The target is a putative phage protein from Lauvirus lau218, possibly a single domain of it. The binder is an antibody Fv, with its heavy chain (HC) and light chain (LC) each numbered sequentially. Every structure and outcome here is computed, and none is measured.

Target: MKTQKTTIQKGILKIIKQVKNSTNGNPRFIIQIGDNKPMITKADVMGYEINNKSGRNVEVETRVLYGKVMATDWA

Starting design: VH: QVQLQQPGTELVKPGASVKLSCKASGYTSTNAYMHWVKQRPGQGLEWIGHIYIRNGNANYNEKFKRMATLTVDKSSSTAYMQLSSLTSEDSAVYYCARAEYLDESDMDYWGQGTSVTVSS VL: EIQMTQTTSSLSASLGDRVTISCRASQDTGTPVNWYQQKPDGTVKLLIYYDILLMSGVPSRFSGSGSGTDYSLTISNLEQEDIATYFCQQSYNNRATFGGGTKLEIK

The site spans strands and loops. At the outset, LC CDR-L2 covers the target's Val19, Ile30, Pro38, Met39 and Ile40, HC CDR-H3 aspartates pair with its Lys68, and several HC residues touch its Tyr66. Residues without HC or LC belong to the target. Each mutant is made from, and compared with, the running best.

Q: What does tryptophan in place of LC Tyr49 do?

A: This framework tyrosine rests against Lys68. Predicted binding is essentially unchanged, so tyrosine stays. Tryptophan keeps that contact and adds Ile40, suggesting that either ring can lie along the lysine's hydrocarbon stem.

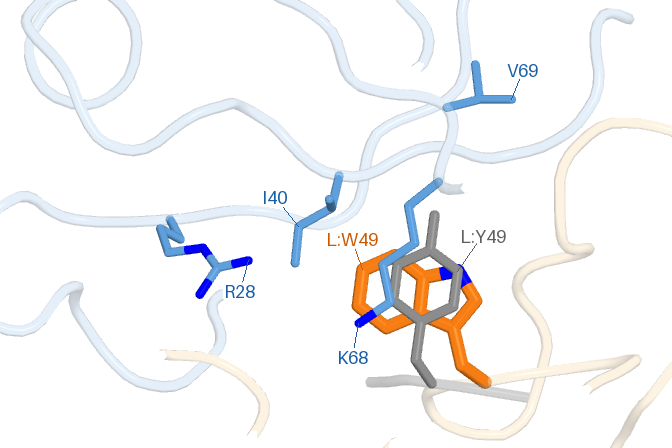
Tryptophan in place of LC Tyr49 near Ile40 and Lys68, with the old side chain gray, the new one orange and target residues blue. Each close-up shows one of several predicted models, with close polar atoms joined by dashes; the text follows the consensus of the predictions, so the two can differ.

Q: How does glutamate in place of HC Leu102 fare?

A: The CDR-H3 leucine only grazes Thr23. The mutant ranks better and becomes the running best. Glutamate hydrogen-bonds to Ser22, Asn24 and the backbone of Thr23 and Asn24, and packs against Ala43. This polar loop probably suits a carboxylate because it offers hydrogen-bond donors that leucine cannot use.

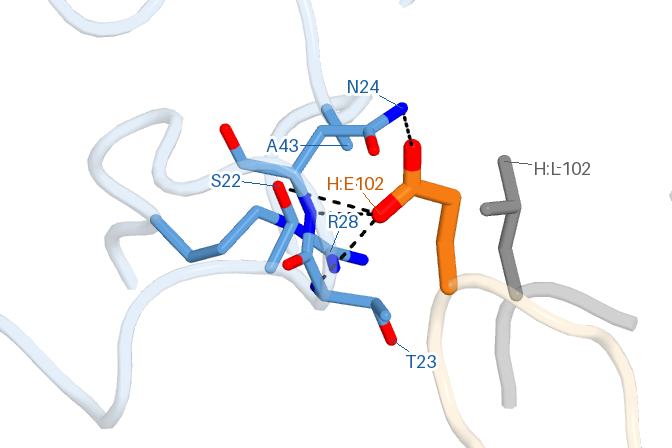
Glutamate in place of HC Leu102, with Ser22, Thr23, Asn24 and Ala43.

Q: What about methionine in place of LC Asp51?

A: The aspartate, in CDR-L2, forms a salt bridge with Lys17. The substitution is expected to reduce affinity and is dropped. Methionine finds no lasting contact, so the likely cost is a charge pair lost with nothing to replace it.

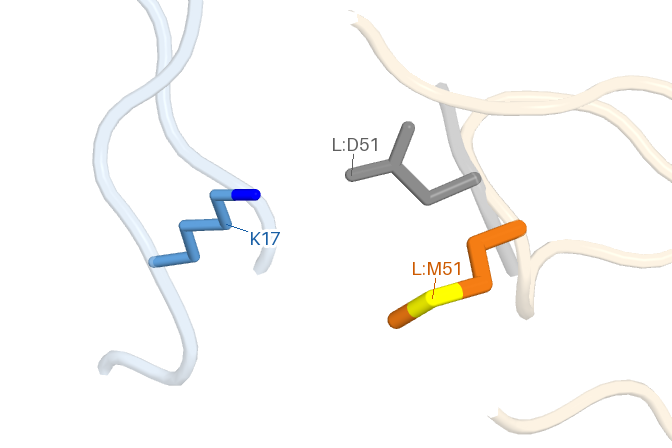
Methionine in place of LC Asp51, with Lys17.

Q: What follows from serine in place of HC Asp103, with tryptophan in place of LC Tyr50?

A: The aspartate pairs with Arg28 and Lys68, while the tyrosine lies against Val19 and Ile40. The calculation disfavors the pair, and neither is kept. Serine hardly reaches Lys68, whereas tryptophan retains the tyrosine's contacts and adds Arg28. The missing salt bridges are a plausible cause, though the two effects cannot be separated.

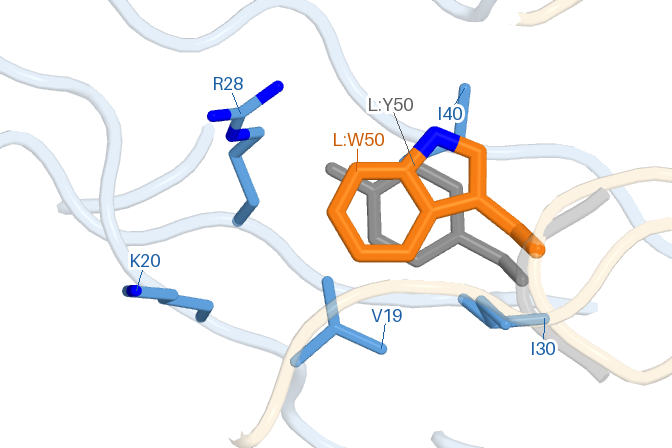
Tryptophan in place of LC Tyr50, with Val19, Arg28 and Ile40.

Q: And threonine in place of HC Ala58, with phenylalanine in place of LC Ile52?

A: The CDR-H2 alanine has no steady target contact, and the CDR-L2 isoleucine touches Ile30. Predicted binding is improved, and both substitutions join the running best. Threonine also stays clear of the target, while phenylalanine spans Ile30 and Pro38. HC Glu102 gains a hydrogen bond to Thr23 but loses those to Ser22 and the Asn24 backbone. Broader hydrophobic coverage may explain the gain, but this mutant alone cannot assign credit.

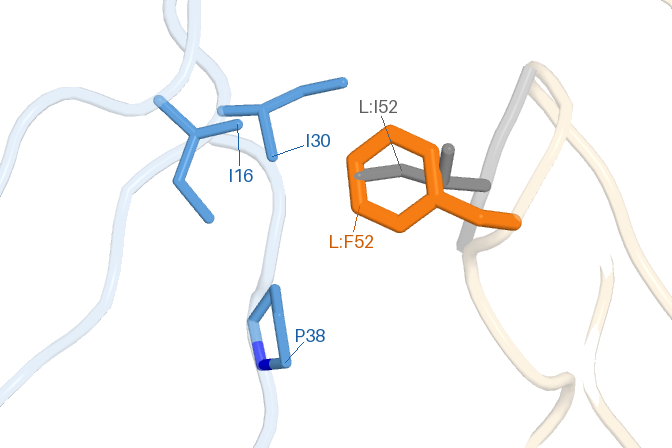
Phenylalanine in place of LC Ile52, with Ile16, Ile30 and Pro38.

Q: What happens with phenylalanine in place of HC Tyr109 and asparagine in place of LC Tyr49?

A: The HC tyrosine packs against Tyr66, and the LC tyrosine against Lys68. This mutant ranks far worse and is discarded. Phenylalanine loses hold of Tyr66, as do HC Val2, Tyr27 and Arg98, and asparagine only brushes Lys68. Either substitution, or both, could be loosening this side of the interface.

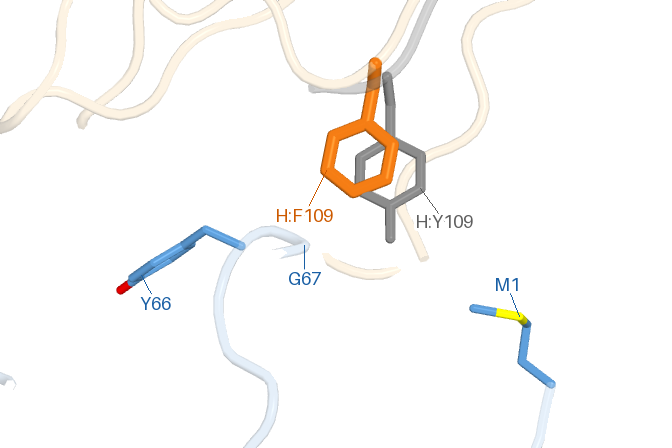
Phenylalanine in place of HC Tyr109, with Tyr66 and Gly67.

Q: How does the model judge tyrosine in place of LC Leu53?

A: The CDR-L2 leucine sits on Ile30 and Pro38. By the model, the mutant is much less likely to bind, and leucine stays. No reliable binding pose emerges, so there are no new contacts to interpret. A bulky ring with a polar tip may fit this hydrophobic spot poorly.

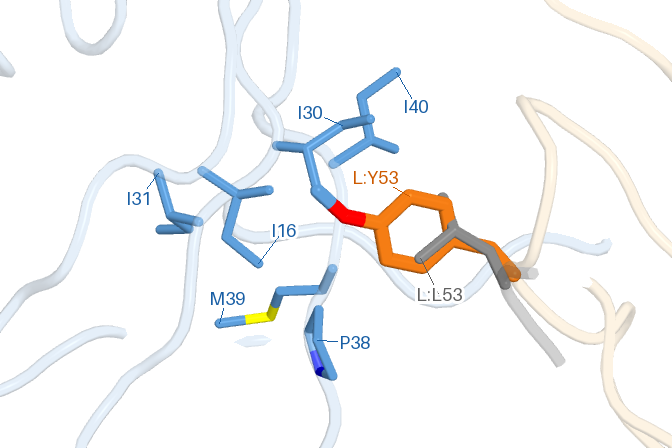
Tyrosine in place of LC Leu53, with Ile30, Pro38, Met39 and Ile40.

Q: What comes of tryptophan in place of LC Ser91?

A: This CDR-L3 serine makes no consistent target contact. The mutant ranks about the same and is not adopted. Tryptophan makes none either, so the added bulk apparently sits too far away to matter.

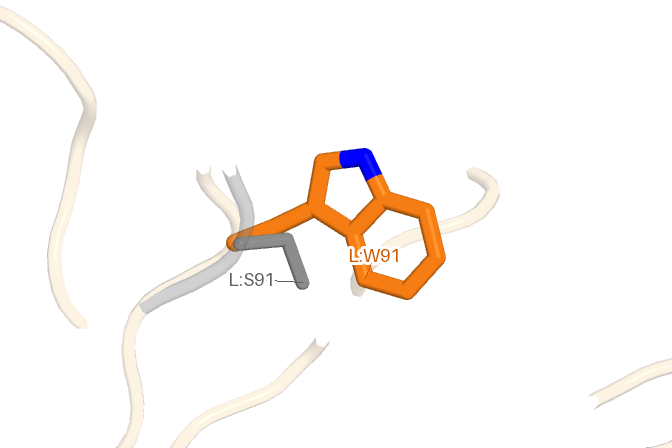
Tryptophan in place of LC Ser91, with no target residue near enough to draw.

Q: What is the effect of lysine in place of LC Leu53?

A: The starting point is again leucine on Ile30 and Pro38. Predicted binding is sharply reduced, and lysine is rejected. As with tyrosine, the model cannot place the antibody with confidence. Both replacements are longer and carry a polar end, suggesting a need for a compact, nonpolar side chain.

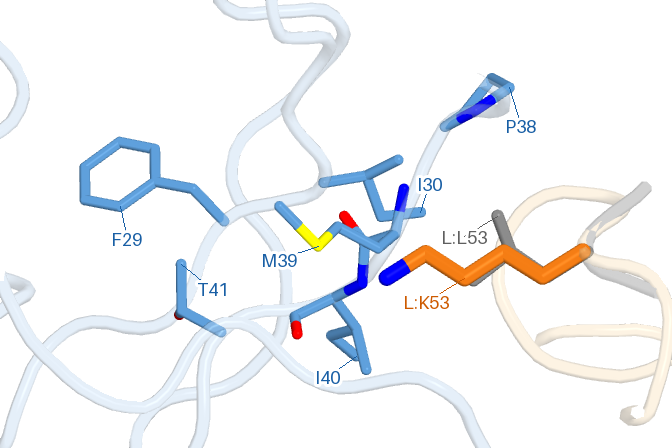
Lysine in place of LC Leu53, laid onto the earlier design's pose, with Ile30, Pro38 and Ile40.

Q: How about glutamine in place of LC Tyr49?

A: The tyrosine's ring lies against Lys68. The calculation strongly disfavors the substitution, which is left behind. Glutamine hydrogen-bonds to Lys68, but HC Asp106 stops packing on that lysine, and HC Val2 and Arg98 leave Tyr66. One hydrogen bond seems a poor exchange for the ring's broad surface.

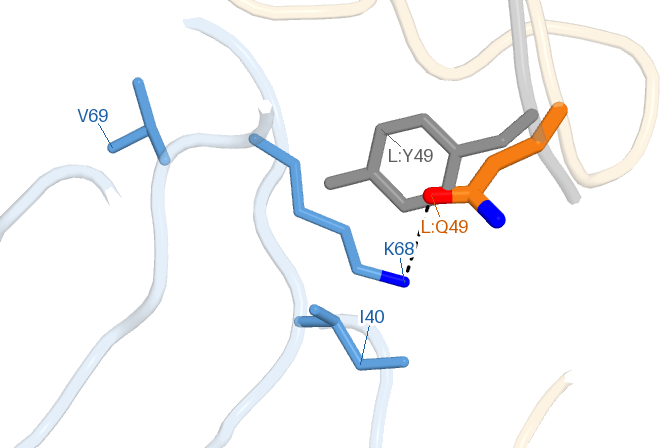
Glutamine in place of LC Tyr49, with Ile40, Lys68 and Val69.

Q: What does glycine in place of HC Thr28 bring?

A: The CDR-H1 threonine has no stable contact with the target. The substitution is expected to enhance affinity and enters the running best. Glycine makes no contact either. LC Ser56 now touches Val64, while HC Val2, Tyr27 and Arg98 come off Tyr66. These contacts do not explain the gain, though glycine may let the loop settle differently.

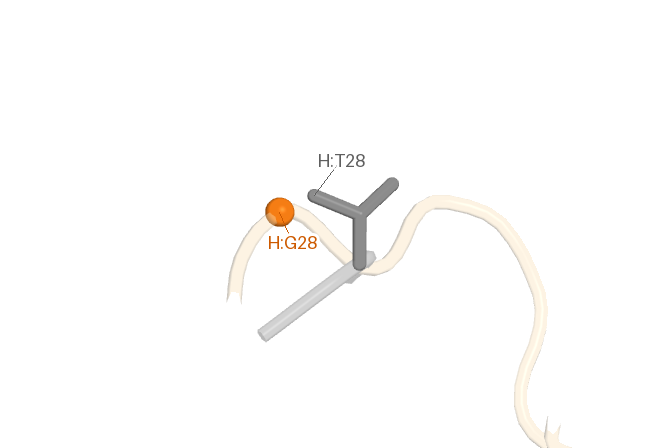
Glycine in place of HC Thr28, with no target residue within drawing range.

Q: Where does phenylalanine in place of HC Asp108 lead?

A: In the running best, this CDR-H3 aspartate packs against Tyr66. The mutant ranks worse, so aspartate remains. Phenylalanine touches both Tyr66 and Gly67, but HC Glu102 loses Ala43. Perhaps the ring displaces CDR-H3, or the lost charge had helped to shape it.

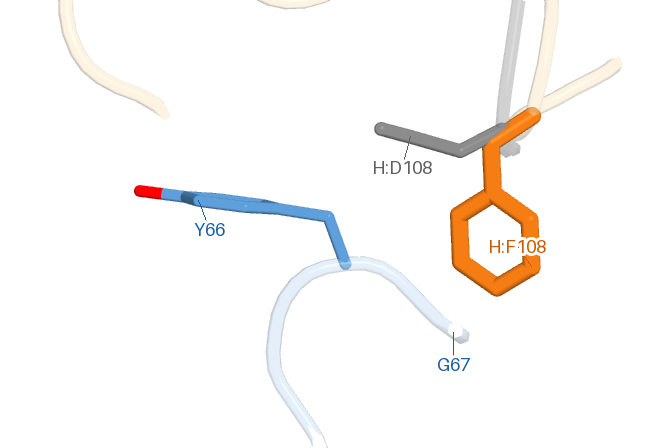
Phenylalanine in place of HC Asp108, with Tyr66 and Gly67.

Q: What is predicted for leucine in place of LC Tyr49?

A: The tyrosine now touches Ile40 as well as Lys68. Predicted binding is greatly reduced, and tyrosine is retained. Leucine keeps only Lys68, and HC Asp106 no longer packs there, although HC Glu100 gains a salt bridge to it. With tryptophan tolerated and glutamine and leucine not, the position appears to need a large aromatic face.

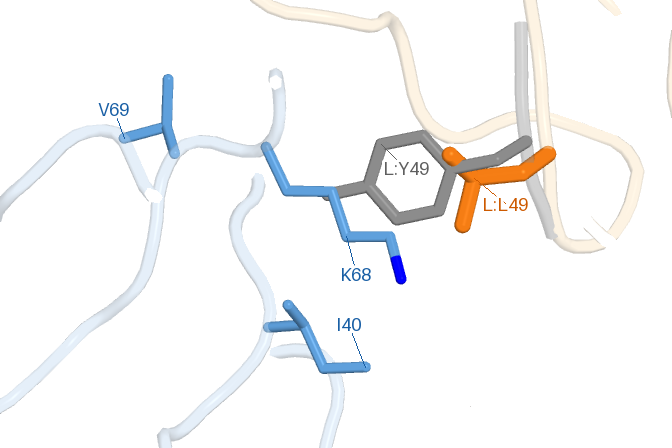
Leucine in place of LC Tyr49, with Ile40, Lys68 and Val69.

Q: How do glycine in place of HC Ala32 and aspartate in place of HC Tyr101 fare together?

A: The CDR-H1 alanine makes no steady contact, and the CDR-H3 tyrosine rests on Thr23. Predicted binding is little changed, and neither is carried forward. Glycine stays off the target. Aspartate pairs with Arg28, hydrogen-bonds to the Ala43 backbone and packs on Lys42, Ala43, Tyr66 and Met70. However, HC Glu102 loses its hydrogen bonds to Thr23, and HC Asp103 its salt bridge to Lys68, so gains and losses may cancel.

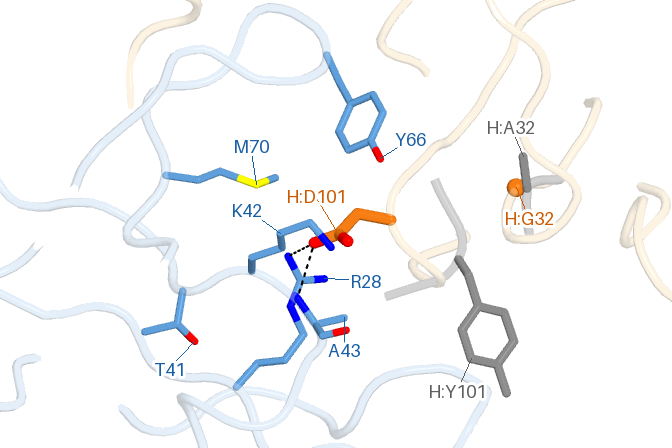
Aspartate in place of HC Tyr101 and glycine in place of HC Ala32, with the old binder laid onto the new pose beside Arg28, Lys42, Ala43, Tyr66 and Met70.

Q: What does isoleucine in place of LC Phe52 do?

A: The phenylalanine covers Ile30 and Pro38. The mutant ranks far worse, so phenylalanine stays. Isoleucine reaches only Ile30, LC Tyr49 loses Ile40, and LC Tyr50 loses Ile30, although LC Asp51 regains its salt bridge to Lys17. This lone reversal shows that the ring matters in the running best, probably by holding the neighboring hydrophobic contacts together.

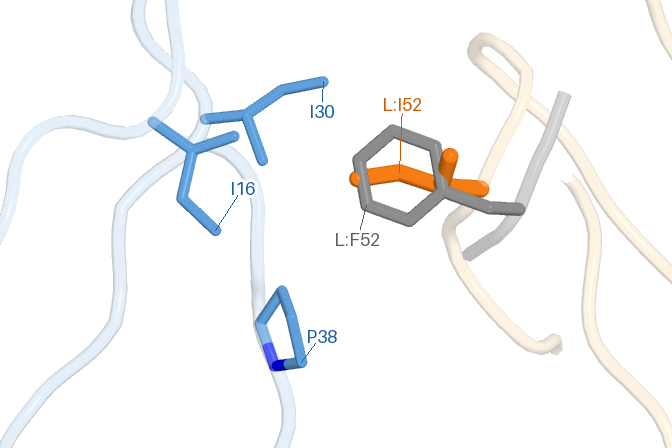
Isoleucine in place of LC Phe52, with Ile16, Ile30 and Pro38.

The best design overall carries HC Gly28, Thr58 and Glu102, and LC Phe52. It ranks far better than the start, and its predicted interface is confident.

Final design: VH: QVQLQQPGTELVKPGASVKLSCKASGYGSTNAYMHWVKQRPGQGLEWIGHIYIRNGNTNYNEKFKRMATLTVDKSSSTAYMQLSSLTSEDSAVYYCARAEYEDESDMDYWGQGTSVTVSS VL: EIQMTQTTSSLSASLGDRVTISCRASQDTGTPVNWYQQKPDGTVKLLIYYDFLLMSGVPSRFSGSGSGTDYSLTISNLEQEDIATYFCQQSYNNRATFGGGTKLEIK

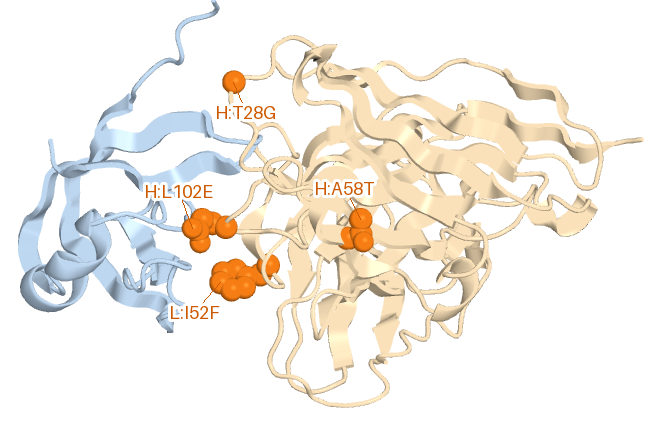
The final complex, with the target pale blue, the binder pale orange and side chains that differ from the start as orange spheres.

For the target's hydrophobic patch of Val19, Ile30, Pro38 and Ile40, the predictions favor phenylalanine at LC 52 and compact leucine at LC 53, alongside LC Tyr50. They favor an aromatic ring at LC 49 against Lys68, and glutamate at HC 102 for the polar loop around Thr23. HC Asp103 and Asp106 supply salt bridges to Lys68, with the former also reaching Arg28, and LC Ser56 bonds backbone to backbone with Gly67. Glycine is favored at HC 28 for unclear reasons, while HC Thr58 is never tested alone.

The predictions argue against smaller, nonaromatic side chains at LC 49 or 52, long polar-tipped ones at LC 53, and exchanging LC Asp51 or HC Asp108 for the hydrophobic residues tried.